# Changing an antibody Fv against a Cucurbita pectinesterase inhibitor-like protein

The target was pectinesterase inhibitor 1-like from Cucurbita, and the sequence used may be a single domain of it. The binder was an antibody Fv, with residues numbered sequentially along each chain. All structures and binding effects described here came from computer prediction, not from experiments.

Target sequence: MVDLMLHLAHTSVVECRRRVQQLEAEETVNPKLKKRYSECLESTNSSVNAIEVGKQHLAFGGYIVVTIQVIGATNDVDQCLDTFNQPSSLPKNVKNLRDICDIASYVAHTLAGDDY

Starting design: VH: QVQLVQSGAEVKKPGSSVKVSCKASGGSISELAISWVRQAPGQGLEWMGWIDPKARYTNYAQKFQGRVIITADESSNTAYMELNSLKSEDTAVYYCAKLPGESEEEKKKVGSLALDIWGQGTMVTVSS VL: DIVLTQTPLSLPVSLGDQASISCRSSQSVLRYNGHDLLHWYLQKPGQSPKLLIYKASNRESGVPDRFSGSGSGTDFTLKISRVEAEDLGVYFCSQFNRDMQFTFGAGTKLELK

Computed backbone of the complex, before any changes:
């Protein structure tokens, strides 16, 4: 079960990263928005790396390292979401990105096993 | 509840090495993440590194990279911290401490990454 | 590297006083599920440190309710509503960063006037 959830988290964050990379590359007019995409790209790269390390260590049955990496990945996704935490004026492609990242954040939080 | 019992005090000469042991009871060392923290006389706490034996993972503080080796031995249920090339500045009490495990009581703390159980400490004195 | 700065370094009190200890982080500490991963330890004279508060505001089992933690981001506070003799010692804040490194504040010594 943890195995499947890590795979889902990885897939979601990789998709987040892909879309952020595309948006960053396409933004040639608004340097503030391009900088926000670049910051989010750094965050999603860090998140993908953390999940990949967690997956490697899960194969040995090491839950503590997996927990640490999932927490790091969650912080990275949330940091990306905060970059775009603006009023309802967000462009639709940014809202779609945010929705995918929200899924990844939810999956990562669930893997961390915290009480709600 | 897990308990951590450390080896006794040591007196060492500069340039030598020390290996401090941390024996677990009430749980298997292979299921614990163990951190090592030292405290020079009259000073604060200084983190050295940690190990998750099951994950085959170690991480060291930058200051100690290359001088410290942290290991775990399942057969003796003991974690070890070895510090090489000792200097007088390495005179300190050395503690082992664990991160929260997956027991029902500790489960709410797993994601906290706090050090919830500490050993009694091992005094290491480095003098000529 | 995250640096934790505690103030004051020495806090003389009378028994029954309220005490307040600050821990300031050079960067935001890791957050998990709405909680900042900032912890407090008490080291009584001649003893090992003991976990007091985890995740900024959660008391460890057996810790009296006169202890409270608060704060978020970079500013954290530990309060003792009525200091008792058993509360004397050195208080440390700590955090765990995303590079899987622990750091500690320099400590605050709570001592009698």
């Amino acid at each position: 079960m943890v195995d499947l959830m890590l795979h889902l988290a990885h897939t979601s964050v990789v998709e987040c990263r892909r879309r952020v990379q595309q948006l960053e590359a396409e933004e040639t007019v608004n340097p503030k928005l391009k900088k926000r995409y670049s910051e989010c790209l750094e965050s999603t790269n860090s998140s993908v790396n953390a999940i990949e390390v967690g997956k490697q260590h899960l194969a040995f049955g090491g839950y503590i390292v997996v927990t640490i990496q999932v927490i790091g990945a969650t912080n990275d996704v949330d940091q990306c979401l905060d970059t775009f935490n603006q009023p309802s004026s967000l462009p639709k492609n940014v809202k779609n990105l945010r929705d995918i990242c929200d899924i990844a954040s939810y999956v990562a939080h669930t893997l961390a096993g915290d009480d709600y | 509840q897990v308990q951590l019992v450390q080896s006794g005090a040591e007196v060492k000469k500069p340039g030598s090495s020390v290996k401090v042991s941390c024996k677990a009871s009430g749980g298997s060392i292979s299921e614990l993440a163990i951190s090592w923290v030292r405290q020079a006389p009259g000073q604060g706490l200084e983190w050295m590194g940690w190990i998750d034996p099951k994950a085959r993972y170690t991480n060291y503080a930058q200051k100690f990279q290359g001088r410290v080796i942290i290991t775990a031995d399942e057969s003796s249920n003991t974690a070890y911290m070895e510090l090489n090339s000792l200097k007088s500045e390495d005179t300190a009490v050395y503690y082992c401490a664990k991160l929260p495990g997956e027991s029902e009581e500790e489960k709410k703390k797993v994601g906290s990454l706090a050090l919830d159980i500490w050993g009694q400490g091992t005094m290491v004195t480095v003098s000529s | 590297d995250i640096v934790l700065t505690q103030t004051p370094l020495s806090l003389p009190v009378s028994l029954g006083d309220q005490a307040s200890i600050s821990c300031r982080s050079s960067q935001s500490v890791l957050r998990y599920n709405g909680h900042d991963l900032l912890h407090w330890y008490l080291q009584k004279p001649g003893q090992s440190p003991k976990l007091l508060i985890y995740k900024a505001s959660n008391r460890e089992s057996g810790v009296p309710d006169r202890f409270s933690g608060s704060g978020s981001g970079t500013d954290f506070t530990l309060k003792i509503s009525r200091v008792e003799a058993e509360d004397l010692g050195v208080y440390f804040c700590s955090q765990f960063n995303r590079d899987m490194q622990f750091t500690f504040g320099a400590g605050t010594k709570l001592e009698l006037k």

The starting design lay along the target helix running from Tyr63 to Asp76. Heavy-chain Trp50 rested on the target's Ile64, Val65 and Ile68, and neighbouring CDR-H2 residues reached its His57, Phe60 and Gly61. Heavy-chain Leu113 and light-chain Phe96 and Met100 also gathered around target Ile68. Further along, light-chain Arg31 made a backbone hydrogen bond to target Asn75, light-chain Arg98 formed a salt bridge with target Asp76, and light-chain Tyr32 met target Ile71 and Ala112.

1. Light-chain Phe96Ala removed a CDR-L3 ring that lay against target Ile68. The change was predicted to be harmless, and the starting design remained the running best. Alanine made no consistent contact with the target. The ring was probably dispensable because other binder side chains also covered that isoleucine.

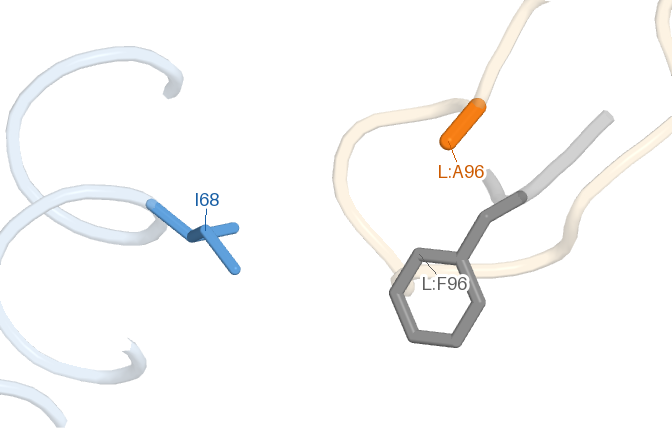
Light-chain Phe96Ala beside target Ile68, with the old side chain in gray, the new one in orange and the target in blue. Dashes in these pictures mark polar contacts in a single prediction; a bond that most other predictions lack is treated as absent in the text.

2. Light-chain Arg31Thr replaced a CDR-L1 residue whose backbone was hydrogen-bonded to target Asn75. Predicted binding stayed about the same, and the change was not kept. Threonine preserved the backbone bond and also bonded to Asn75 through its side chain. An exposed hydrogen bond often gains little because it replaces one with water, which may explain the result.

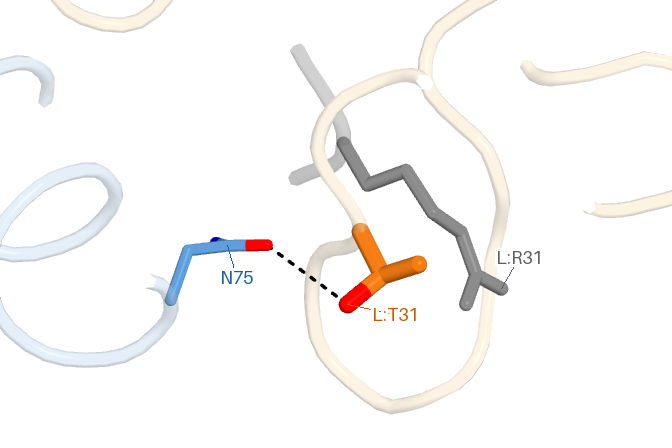
Light-chain Arg31Thr beside target Asn75.

3. Heavy-chain Asp52Met + Lys54Ile exchanged two charged CDR-H2 residues for hydrophobic ones. Asp52 had lain against target Val65, and Lys54 against target Gly61. This variant was predicted to bind far worse and was discarded. It could not be placed on the target with confidence, so its contacts were unknown. The new side chains may have disturbed the loop's shape, but neither could be blamed individually.

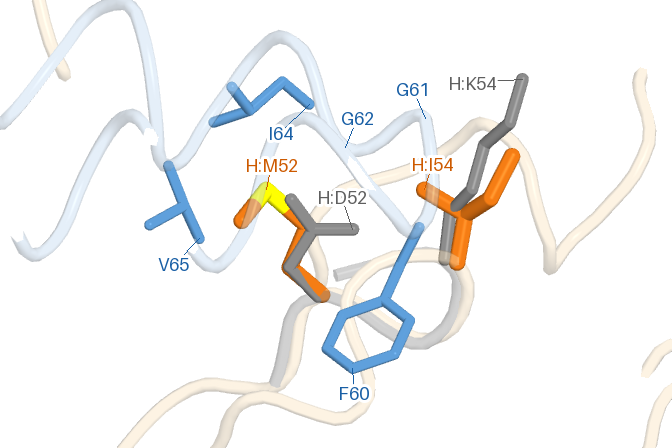
Heavy-chain Asp52Met + Lys54Ile laid onto the earlier design's pose, with target Phe60, Gly61, Gly62, Ile64 and Val65.

4. Heavy-chain Gly111Ala added a methyl group at a CDR-H3 position that only grazed target Thr67 and Ile71. The change was predicted to be helpful, and this variant became the running best. Alanine still touched those residues only lightly, now along with target Ala112. Elsewhere, light-chain Leu37 settled against target Ile71, and light-chain Arg98 gained a backbone hydrogen bond to target Gln69. Alanine restricts the backbone more than glycine, so it may have steadied the loop and helped its neighbours fit.

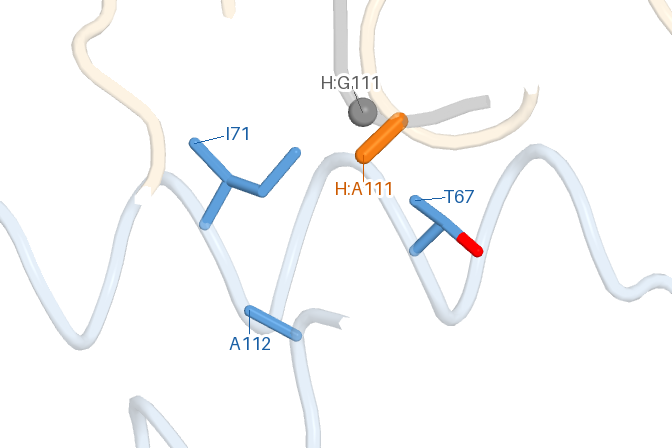
Heavy-chain Gly111Ala with target Thr67, Ile71 and Ala112.

5. Heavy-chain Gly101Tyr + Lys108Arg altered two CDR-H3 positions. Gly101 had no regular contact with the target, while Lys108 brushed target Asp114. By the score the variant was level with the running best, and it was set aside. Tyr101 reached target Ile64 and Arg108 lay against target Asp115, but light-chain Leu37 left target Ile71. The gains and the loss may have cancelled.

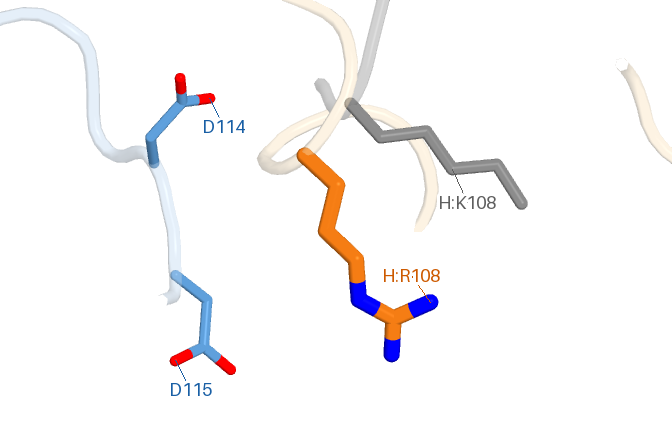
Heavy-chain Lys108Arg with target Asp114 and Asp115.

6. Heavy-chain Tyr57Pro took away a CDR-H2 ring that rested on target His57 and Val65. The prediction was that this was harmless, though it did not displace the running best. Proline had no lasting target contact, and light-chain Leu37 again lost target Ile71. Apparently neither the ring nor that leucine contact contributed much in this design.

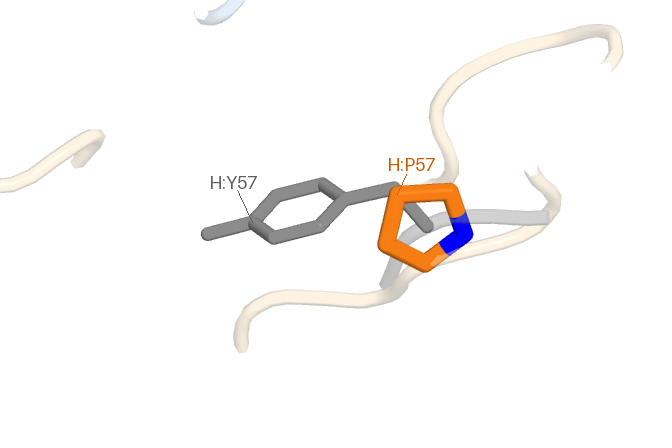
Heavy-chain Tyr57Pro, with the old binder laid onto the new pose and no target residue close enough to be drawn.

7. Heavy-chain Tyr57Phe + light-chain Arg31Thr changed the ring lying on target His57 and Val65 and the residue bonded to target Asn75. The pair was predicted to bind about as well as the running best and was not carried forward. Phenylalanine kept the ring's contacts, threonine kept the backbone bond, and light-chain Tyr32 gained contact with target Asp114. In keeping with the earlier variants, neither the tyrosine hydroxyl nor the arginine side chain seemed necessary.

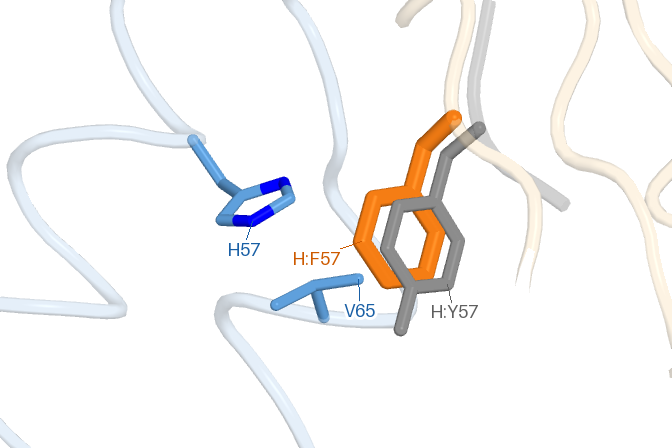
Heavy-chain Tyr57Phe with target His57 and Val65.

8. Light-chain Val29Leu + Leu30Asp changed adjacent CDR-L1 residues. Val29 had skimmed target Asn75, whereas Leu30 sat against target Ile68, Ile71 and Asn75. The variant was far inferior by the score and was dropped. Leu29 made no reliable contact and Asp30 only grazed Asn75, although heavy-chain Ala33 picked up target Ile64. A carboxylate is a poor partner for two isoleucines, making Leu30Asp the likelier cause, but the larger residue at 29 could also have distorted the loop.

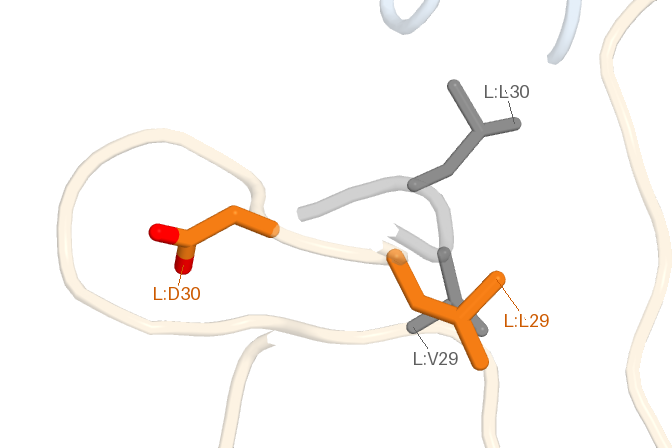
Light-chain Val29Leu + Leu30Asp, with the old binder laid onto the new pose and no target residue near enough to be drawn.

9. Heavy-chain Asp52Ser + Val110Ser put serines at two sites of light contact. In the running best, Asp52 brushed target Gly62, Tyr63 and Ile64, and Val110 brushed target Thr67. The combination was predicted to be harmful and was left behind. Ser52 only grazed Ile64, while Ser110 formed a hydrogen bond to target Asp114. Heavy-chain Ala55 and Arg56 gained contacts with target His57 and Phe60, respectively, and light-chain Leu37 lost target Ile71. These contacts did not explain the decline. As in variant 3, Asp52 had been replaced, hinting that it supports CDR-H2, but it was not changed alone in either case.

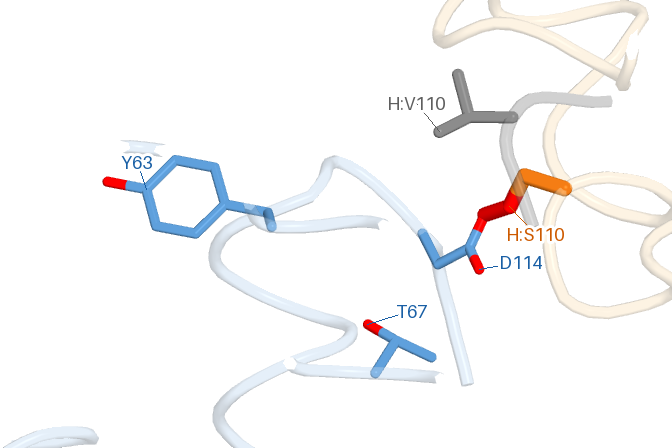
Heavy-chain Val110Ser with target Tyr63, Thr67 and Asp114.

10. Heavy-chain Leu99Asn placed a polar amide at the base of CDR-H3, where leucine had pressed against target Ile64. The variant was predicted to bind worse, so the running best stood. Asparagine held no stable contact with the target. Because this was a lone change, it gave fairly direct evidence that the position prefers a hydrophobic side chain, probably to cover Ile64.

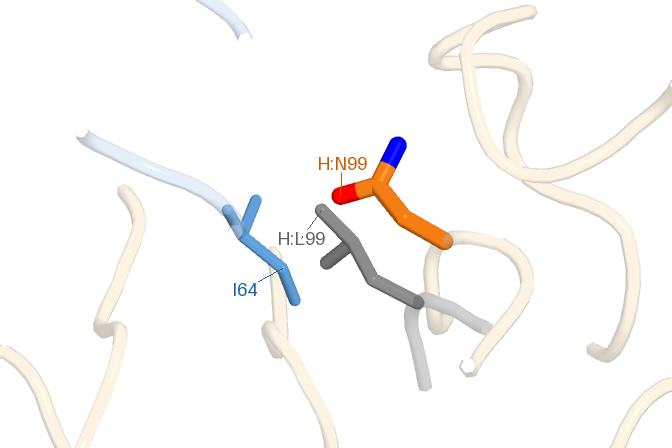
Heavy-chain Leu99Asn beside target Ile64.

11. Heavy-chain Lys54Pro replaced a CDR-H2 residue that made only glancing contact with target Phe60 and Gly61. The change was predicted to be neutral and was not adopted. Proline touched the same residues just as lightly. Lysine therefore seemed unnecessary, which shifted suspicion for variant 3 toward Asp52Met without clearing the isoleucine at 54.

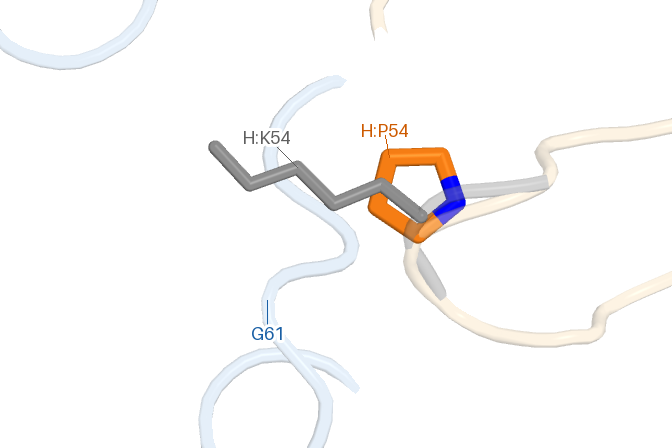
Heavy-chain Lys54Pro near target Gly61, with the old binder laid onto the new pose.

12. Heavy-chain Val110Arg + light-chain Met100Asp introduced two charges. Val110 had grazed target Thr67, and Met100 had lain across target Val65 and Ile68. Together the changes were predicted to be helpful, and both joined Gly111Ala in the new running best. Arg110 had no persistent target contact, but Asp100 formed a hydrogen bond to target Gln69. Heavy-chain Ala33 and Asp52 met target Ile64 and Val65, respectively, and heavy-chain Ala55 made a backbone bond to target His57. Meanwhile, light-chain Leu30 lost target Ile71, and light-chain Arg98 lost its bond to Gln69. A carboxylate suits a glutamine amide, and the heavy chain may have seated more closely, but the credit could not be divided between the changes.

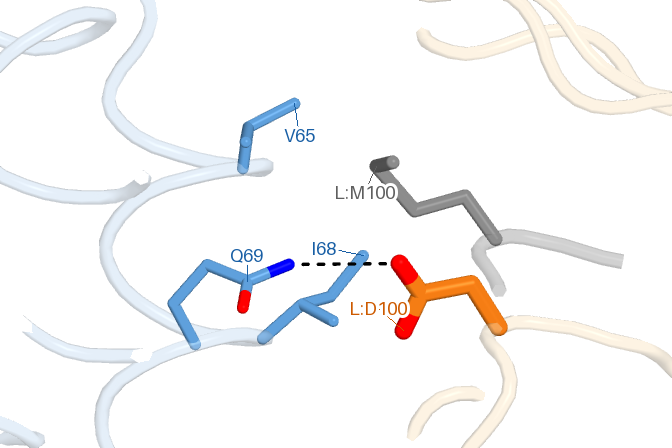
Light-chain Met100Asp with target Val65, Ile68 and Gln69.

13. Heavy-chain Tyr57Pro + Ala111Gly removed the ring from target His57 and Val65 and restored glycine where alanine had brushed target Thr67 and Ile71. By the score this variant was inferior, and it was rejected. The binder shifted, leaving Pro57 against target Phe60 and Gly61, and Gly111 lightly touching target Ile71 and His109. Heavy-chain Trp50 gained target Ile64, and heavy-chain Asp52 traded target Val65 for Gly62 and a bond to the Tyr63 backbone. Heavy-chain Lys54 and Ala55 lost their holds on target Gly61 and His57. Given variants 4 and 6, losing the alanine was the more plausible cause, although proline might have behaved differently in this newer design.

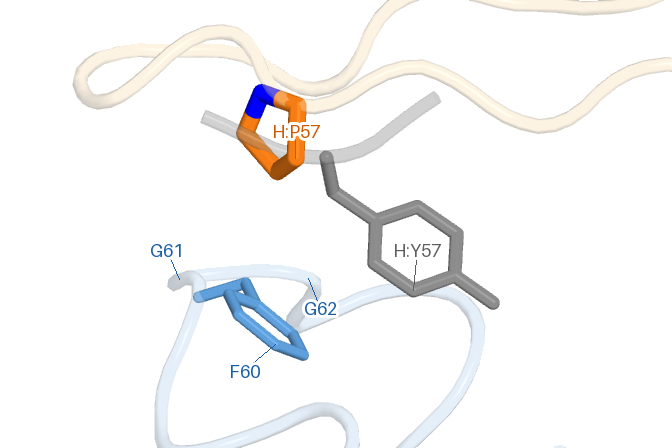
Heavy-chain Tyr57Pro with target Phe60, Gly61 and Gly62, the old binder laid onto the new pose.

14. Heavy-chain Ala114Leu + light-chain Phe96Met enlarged a CDR-H3 residue with no regular target contact and replaced the ring lying on target Ile68. The variant was predicted to bind better and became the running best. Leu114 also stayed off the target, while Met96 kept the Ile68 contact. Heavy-chain Trp50 and Leu99 gained target Ile64, and light-chain Leu30 regained target Ile71. In exchange, heavy-chain Ala33, Trp50 and Asp52 lost target Ile64, Ile68 and Val65, respectively. Leucine and the flexible methionine may have repacked the junction between the antibody chains, but neither was tested separately.

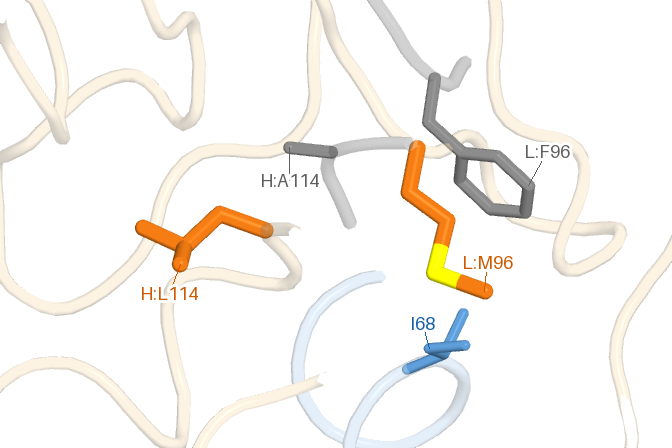
Light-chain Phe96Met + heavy-chain Ala114Leu with target Ile68.

Variant 14 was the best overall, carrying heavy-chain Val110Arg + Gly111Ala + Ala114Leu and light-chain Phe96Met + Met100Asp. It was predicted to bind far better than the starting design, with moderate confidence in the modelled interface. In that model, heavy-chain Arg110 lay against target Ala112, and light-chain Arg98 again bonded to target Gln69, while light-chain Asp100 was not among the main contacts.

Final design: VH: QVQLVQSGAEVKKPGSSVKVSCKASGGSISELAISWVRQAPGQGLEWMGWIDPKARYTNYAQKFQGRVIITADESSNTAYMELNSLKSEDTAVYYCAKLPGESEEEKKKRASLLLDIWGQGTMVTVSS VL: DIVLTQTPLSLPVSLGDQASISCRSSQSVLRYNGHDLLHWYLQKPGQSPKLLIYKASNRESGVPDRFSGSGSGTDFTLKISRVEAEDLGVYFCSQMNRDDQFTFGAGTKLELK

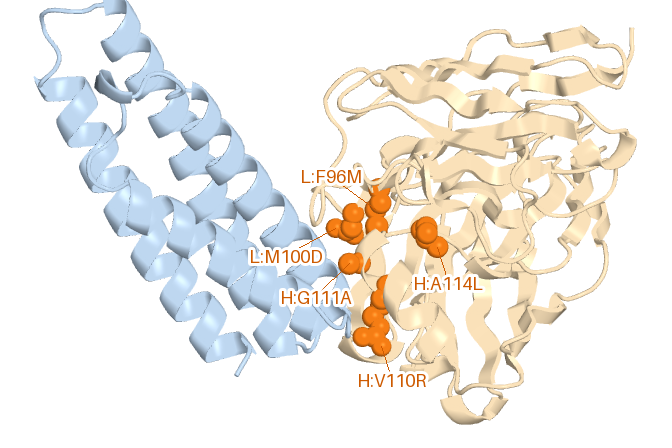
The whole final complex, with the target in pale blue, the binder in pale orange and the side chains that differ from the start as orange spheres.

For this target, the predictions favored hydrophobic cover along the helix bearing Ile64, Val65, Ile68 and Ile71. Heavy-chain Trp50, Leu99 and Leu113 and light-chain Leu30 and Met96 supplied most of it, with the clearest evidence for Leu99. Polar partners lined the edge: the light-chain backbone at 31 for target Asn75, and light-chain Arg98 for target Gln69 and Asp76. Light-chain Tyr32 and Asn33 extended the interface toward target His109, Asp114 and Tyr116. These two residues, like Trp50, Leu113 and Arg98, were never varied, so their importance rested on contacts alone.

The predictions also favored alanine over glycine at heavy-chain 111, and the paired changes of variants 12 and 14. Light-chain 31 and 96 and heavy-chain 54 and 57 each tolerated a very different side chain. They argued against a polar residue at heavy-chain 99 and, less certainly, against a charge at light-chain 30 or the loss of heavy-chain Asp52. Extra contacts alone did not reliably improve predicted binding.